The target is a DUF1353 domain-containing protein.

Target sequence: MSAFTEKLIVSLEKDGKHWQLEKEFEYYTEIFGDRKYIQIPKGFTTDFASIPKIFHSFIEDRDKYNKAAVVHDYLYSSKMFDRKTSDRIFLEAMEVVGISKFKRYLFYLTVRLFGWLYWRGYV

Starting nanobody, numbered sequentially along the chain: QVQLVESGGGLVQAGGSLRLSCAASGFLSRITVTHWYRQAPGKEREWVAAIDSVFGFTHYADSVKGRFTISRDNAKNTVYLQMNSLKPEDTAVYYCNVLDDPSDDYEEEYWGQGTQVTVSS

The predicted pose of the binder on its target:
Amino acid sequence: MSAFTEKLIVSLEKDGKHWQLEKEFEYYTEIFGDRKYIQIPKGFTTDFASIPKIFHSFIEDRDKYNKAAVVHDYLYSSKMFDRKTSDRIFLEAMEVVGISKFKRYLFYLTVRLFGWLYWRGYV
Amino acid sequence: QVQLVESGGGLVQAGGSLRLSCAASGFLSRITVTHWYRQAPGKEREWVAAIDSVFGFTHYADSVKGRFTISRDNAKNTVYLQMNSLKPEDTAVYYCNVLDDPSDDYEEEYWGQGTQVTVSS
């Protein structure tokens, strides 16, 4: 059980858009029926842009959302799993941090619809 | 079975405009993403634009941003690509592509036959 073990510690880069991890960050997923560890290294950069900006006002707790978003961004960057699996891990991570069912499924739908663009590097 | 039919292609002078249509027939879910791709002779297929059926969010390749507009008429189950300020480098066969119900990794993907766009200088 348990998916997150540490605080997410990031610093804003000079471009004002990207954030860099100041410490490694871990997530334990059970989506495969057993635990698998996702270890995100210090220095990884993300813009937390897993969902469209219009929905950013729905983010009640930035710390909760950012934890799930950084996992998702890392899975997209590393491609250690396929896109479908990566998106399902994002849904799991949002549930673990307590994002409401309505919001986490809304956010999940957006990555299912548009994640291909980011996965392929089109945007 | 789902069929996609592109139309609206043709010959136009540089600086001109065309509007492409992608009409879907057959059963599609209410959750789709429509893409436009293009392919010039001897080149790899290039992604152009995308729109979803749920939120209507749009995305564009940098090469067409500001000149092309993708839109959707849900009542007609048709997606449009308005192409303005056309350049000779926009010359290609334009293909519409529909990804049906990707929310459950339903990977039914449909392609149209393409419509030729030719931009003369």

All structures and outcomes here are computed, not measured, and real binding may differ.

## Round 1: A50S

Binder A50, in CDR2, only grazes target L117. With serine here the nanobody is a better predicted binder, and the change is kept. S50 remains marginal to L117, but binder framework residue Y37 gains a hydrogen bond to target W116, so the benefit may be indirect.

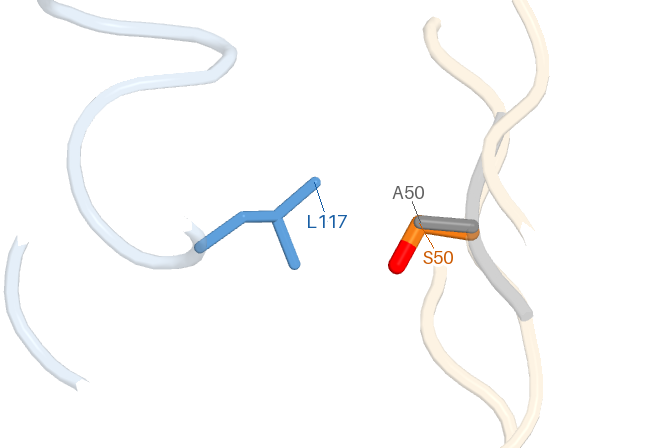
A50S beside target L117, with the old side chain gray, the new one orange and the target blue. Only one of the repeated predictions is pictured each time, with dashes for its possible hydrogen bonds; the text goes by what most predictions agree on, which may be fewer bonds.

## Round 2: D52V

Binder D52, in CDR2, rests against target L113 and F114. Valine is predicted to bind far worse, and aspartate stays. The variant cannot be placed reliably on the target, so contacts offer no explanation. Despite its nonpolar partners, aspartate may be needed to shape the loop.

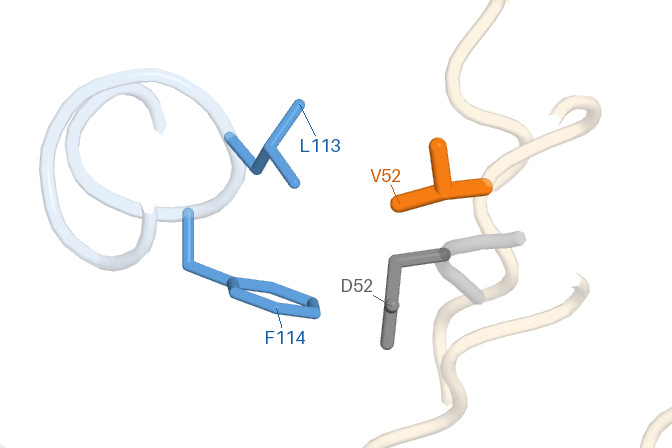
D52V with target L113 and F114.

## Round 3: F55L

Binder F55, in CDR2, lies in a hydrophobic patch formed by target F55, L106, L109 and L113. The change is expected to hurt greatly and is dropped. No dependable complex emerges. Leucine is also nonpolar, so the patch probably calls for the size or flat face of the ring.

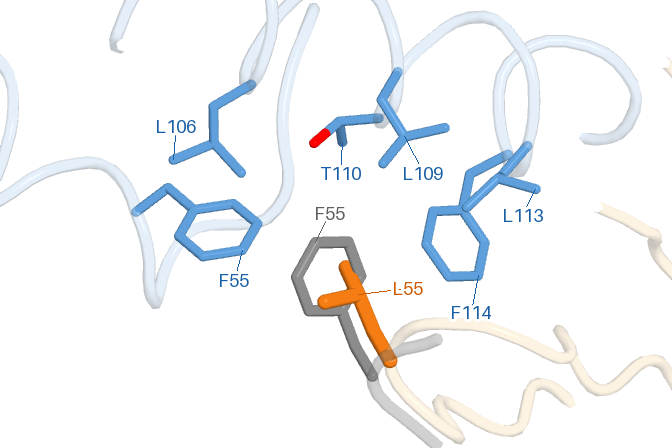
Binder F55L among target F55, L106, L109, T110, L113 and F114.

## Round 4: D101F/D104M

In CDR3, binder D101 has no consistent target contact, and D104 only brushes target K84 and R112. The pair is predicted to be beneficial and is carried forward.

F101 now lies against target R112 and L113. M104 meets the target's helical residues Y105, Y108 and L109 and forms a backbone hydrogen bond with R112. Binder I31 also gains contact with target L109, and binder D105 hydrogen-bonds to target Y108. Replacing carboxylates with nonpolar groups probably lets CDR3 cover this largely hydrophobic surface, though the round does not separate the two changes.

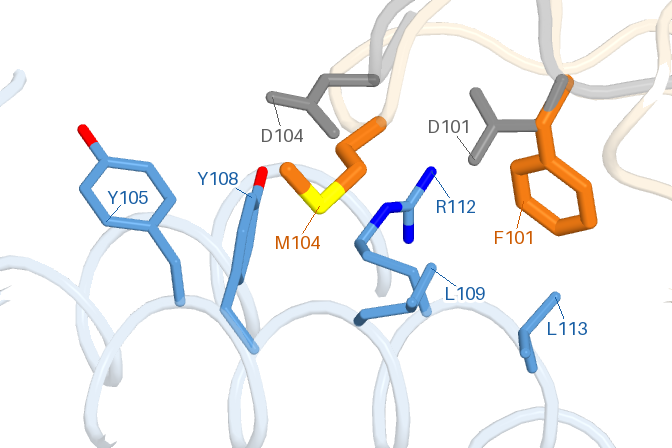
D101F/D104M with target Y105, Y108, L109, R112 and L113.

## Round 5: S50A/F101L/E109Q

Binder F101 contacts target R112 and L113, while binder S50 and E109 skim target L117 and W116, respectively. The combination is predicted to be neutral and is not adopted. A50 sits more firmly against L117, L101 retains only R112, and Q109 stays at the edge of W116. These differences may be minor or may offset one another.

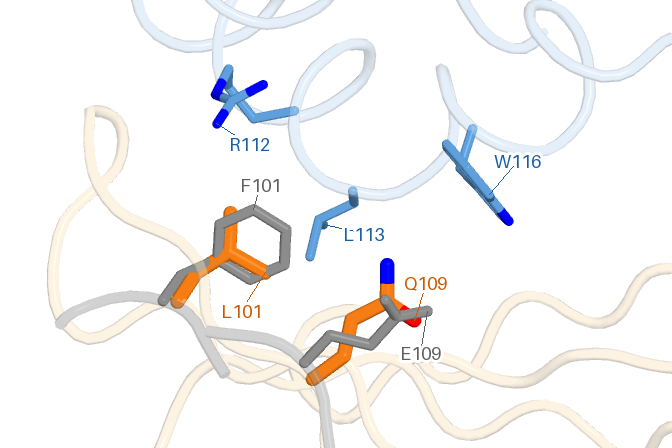
F101L/E109Q with target R112, L113 and W116.

## Round 6: F55N/F101D

Binder F55 covers target F55, L106, L109 and L113, and binder F101 meets target R112 and L113. The variant is a far poorer predicted binder and is discarded. Its position on the target is uncertain. Small polar groups probably cannot replace the buried surface of the rings, although the share of each change is unknown.

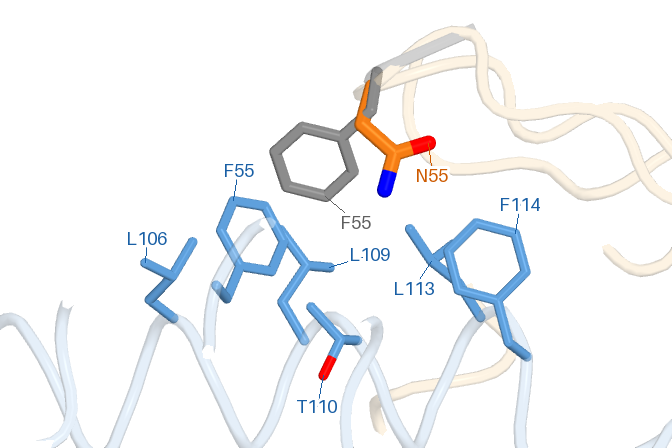
Binder F55N, overlaid on the earlier design's pose, with target F55, L106, L109, T110, L113 and F114.

## Round 7: D52V/D105E

Binder D52 touches target L113 and F114, and binder D105 hydrogen-bonds to target Y108. A much weaker binder is expected, so neither change is kept.

E105 preserves the hydrogen bond and adds a salt bridge to target R88, but V52 retains only F114. Binder I31, F55 and F57 also lose target L109, F55 and I54, respectively. Valine is the likely cause, given its effect alone in round 2, and the new salt bridge does not compensate.

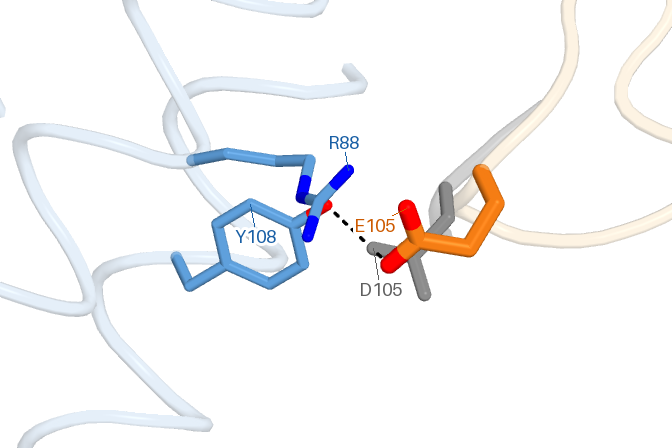
D105E with target R88 and Y108.

## Round 8: H59F/Y106L

Binder H59, in CDR2, lies against target F114 and L117, while binder Y106, in CDR3, scarcely reaches target R112. Predicted binding is about unchanged, and the best design so far stands. Both new residues keep those contacts, while binder I31 loses target L109 and binder D52 loses target L113. Phenylalanine reaches no new partner, which may be why its greater hydrophobicity brings no evident gain.

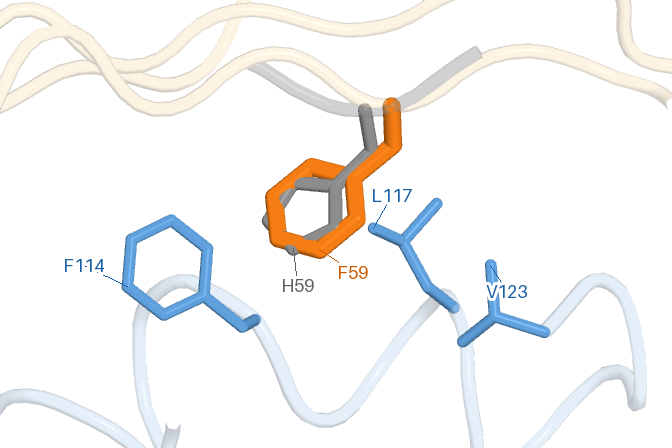
H59F with target F114, L117 and V123.

## Round 9: T32S

Binder T32, in CDR1, makes only glancing contact with target L113. Serine is expected neither to help nor to hurt and is not retained in this round. Its contact is equally slight, suggesting that the threonine methyl group contributes little.

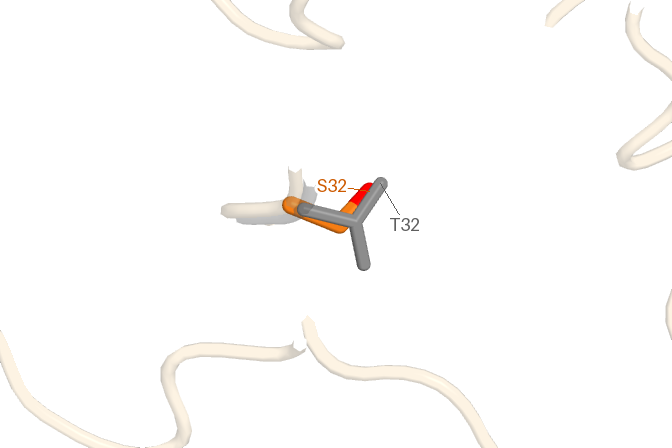
T32S, with no target residue near enough to be drawn.

## Round 10: F55L/F57Y/Y106H

Binder F55 contacts target F55, L106, L109 and L113, and binder F57 contacts target P52, I54, F55 and F114. Binder Y106 grazes target R112. The set is predicted to be strongly deleterious and is dropped.

L55 merely brushes target F55, Y57 keeps only P52 and F114, and H106 has no consistent partner. Binder I31 shifts from target L109 to L113. CDR2 thus loses much of its hydrophobic contact. F55L could account for the outcome, as round 3 suggests, so the other changes cannot be judged individually.

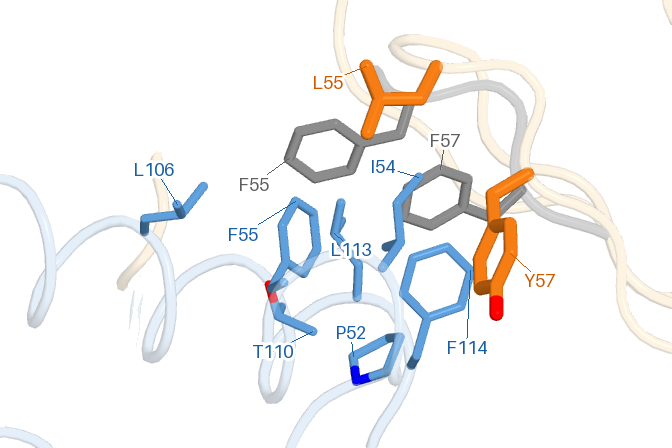
Binder F55L/F57Y with target P52, I54, F55, L106, T110, L113 and F114.

## Round 11: F101N

Binder F101 rests on target R112 and L113. Asparagine makes a poorer predicted binder, so phenylalanine stays. N101 only skims R112, and binder I31 loses target L109, although binder D105 gains a backbone hydrogen bond with target K84. A short amide probably covers the leucine and the aliphatic stem of the arginine poorly.

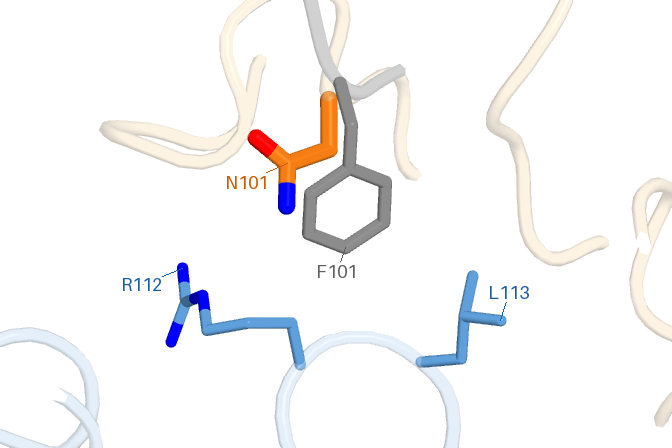
F101N with target R112 and L113.

## Round 12: F55D

The ring of binder F55 sits among target F55, L106, L109 and L113. With aspartate, the nanobody is predicted to bind far worse, and the change is rejected. No reliable binding arrangement is found. Burying a charge here should be costly, but the leucine result suggests that losing the ring is already enough.

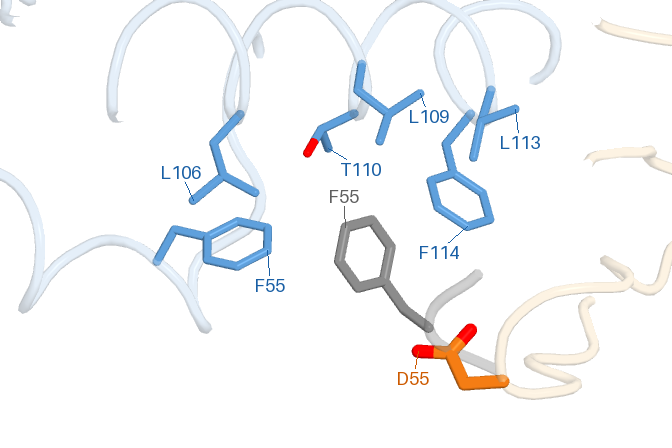
Binder F55D among target F55, L106, L109, T110, L113 and F114.

## Round 13: F101L

Binder F101 spans target R112 and L113. Leucine is predicted to be neutral, leaving the best design so far unchanged. L101 holds R112 but not L113, and binder I31 loses target L109. The contrast with asparagine suggests that position 101 needs nonpolar bulk against R112, though not necessarily a ring.

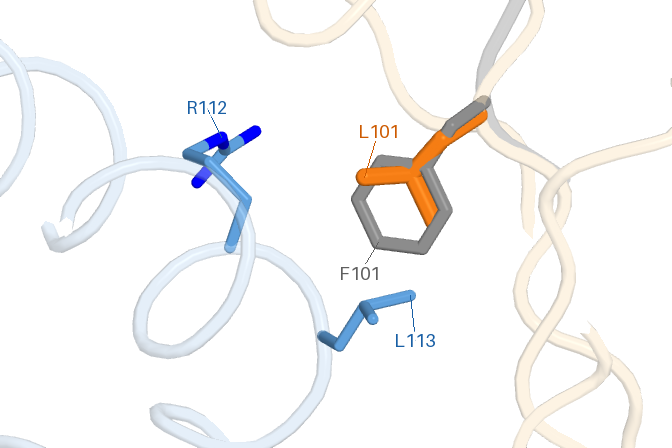
F101L with target R112 and L113.

## Round 14: T32S/V33I/D105S

In CDR1, binder T32 grazes target L113 and V33 rests against it, while in CDR3 binder D105 hydrogen-bonds to target Y108. Together the changes are expected to help, and all are kept.

I33 reaches target F114 as well as L113, and S32 remains peripheral. S105 gives up the hydrogen bond and only brushes target K84 and Y108. The larger isoleucine may fill the hydrophobic surface better. T32S alone is predicted to be neutral, but V33I and D105S are not tested separately.

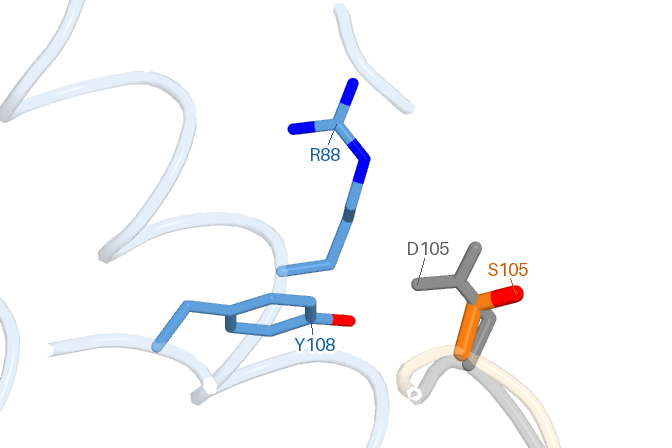
D105S with target R88 and Y108.

## Round 15: S103E/S105R/E107D

In CDR3, binder S103 has no consistent partner, S105 skims target K84 and Y108, and binder E107 forms salt bridges with target R83 and R112. The variant is expected to be a stronger binder and becomes the best design so far.

D107 keeps the R112 salt bridge, loses the one to R83 and lies against K84. R105 lightly touches K84, Y108 and R112, while E103 still lacks a partner. Binder I33 loses target L113. The shorter acid may fit this basic patch better, but the contacts do not clearly explain the gain.

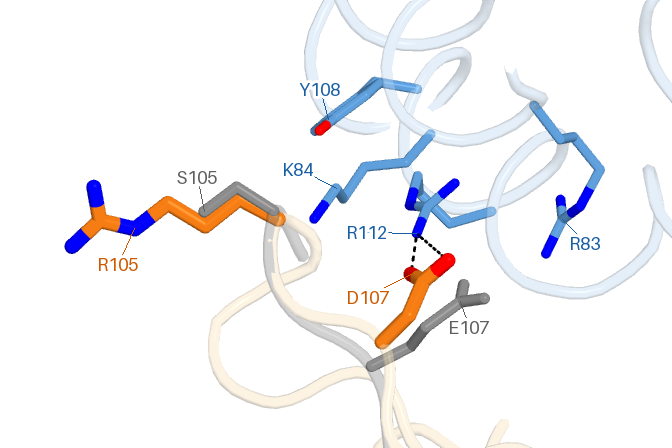
S105R/E107D with target R83, K84, Y108 and R112.

## Round 16: I33Q/H59S

Binder I33 meets target F114, and binder H59 meets target F114 and L117. This pair is predicted to bind far worse and is discarded. The complex is too uncertain for contacts to be assigned. A more polar residue at 33 and a smaller one at 59 probably leave F114 poorly covered, though either change could dominate.

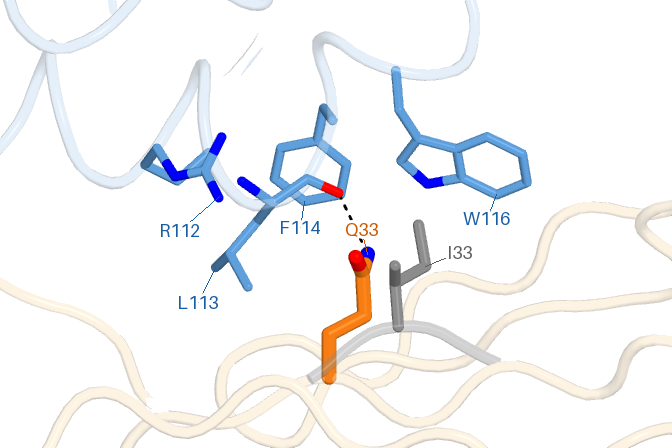
I33Q with target R112, L113, F114 and W116.

## The resulting design

The best design overall comes from round 15. It carries T32S/V33I/A50S/D101F/S103E/D104M/D105R/E107D and is a far better predicted binder than the starting nanobody, with a confidently modelled interface.

Final sequence: QVQLVESGGGLVQAGGSLRLSCAASGFLSRISITHWYRQAPGKEREWVASIDSVFGFTHYADSVKGRFTISRDNAKNTVYLQMNSLKPEDTAVYYCNVLDFPEMRYDEEYWGQGTQVTVSS

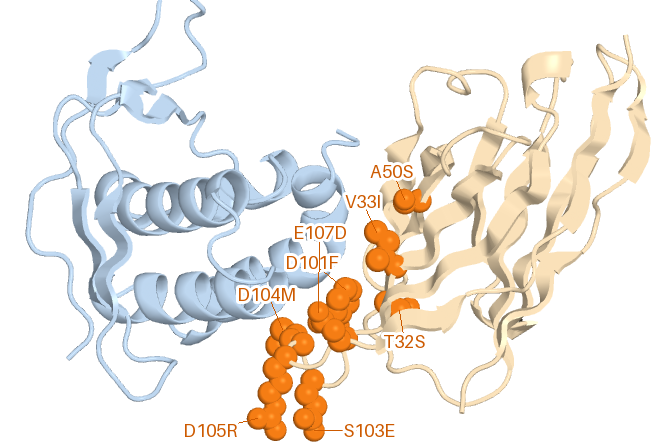
The whole final complex, with the target pale blue, the binder pale orange and side chains that differ from the start as orange spheres.

## What the predictions favor

The predictions favor broad nonpolar coverage of the target's helical surface around F55, L109, L113, F114 and L117. Phenylalanine at binder position 55 and aspartate at 52 are the clearest preferences. Binder I31, I33, V54, F57 and H59 complete this cover, while binder H35, Y37, W47 and L99 engage the region of target W116, L117, Y122 and V123. None of these supporting positions is tested alone.

In CDR3, the favored pattern is phenylalanine or leucine at 101, methionine at 104 against target Y105, Y108 and L109, and an acid at 107 paired with target R112. The evidence for 104 and 107 comes only from combined changes. Binder position 32 accepts serine or threonine, and the hydrogen bond from binder position 105 appears dispensable.

The predictions argue against replacing binder F55, even with leucine, against valine at 52, against a small polar residue at 101, and against the I33Q/H59S pair.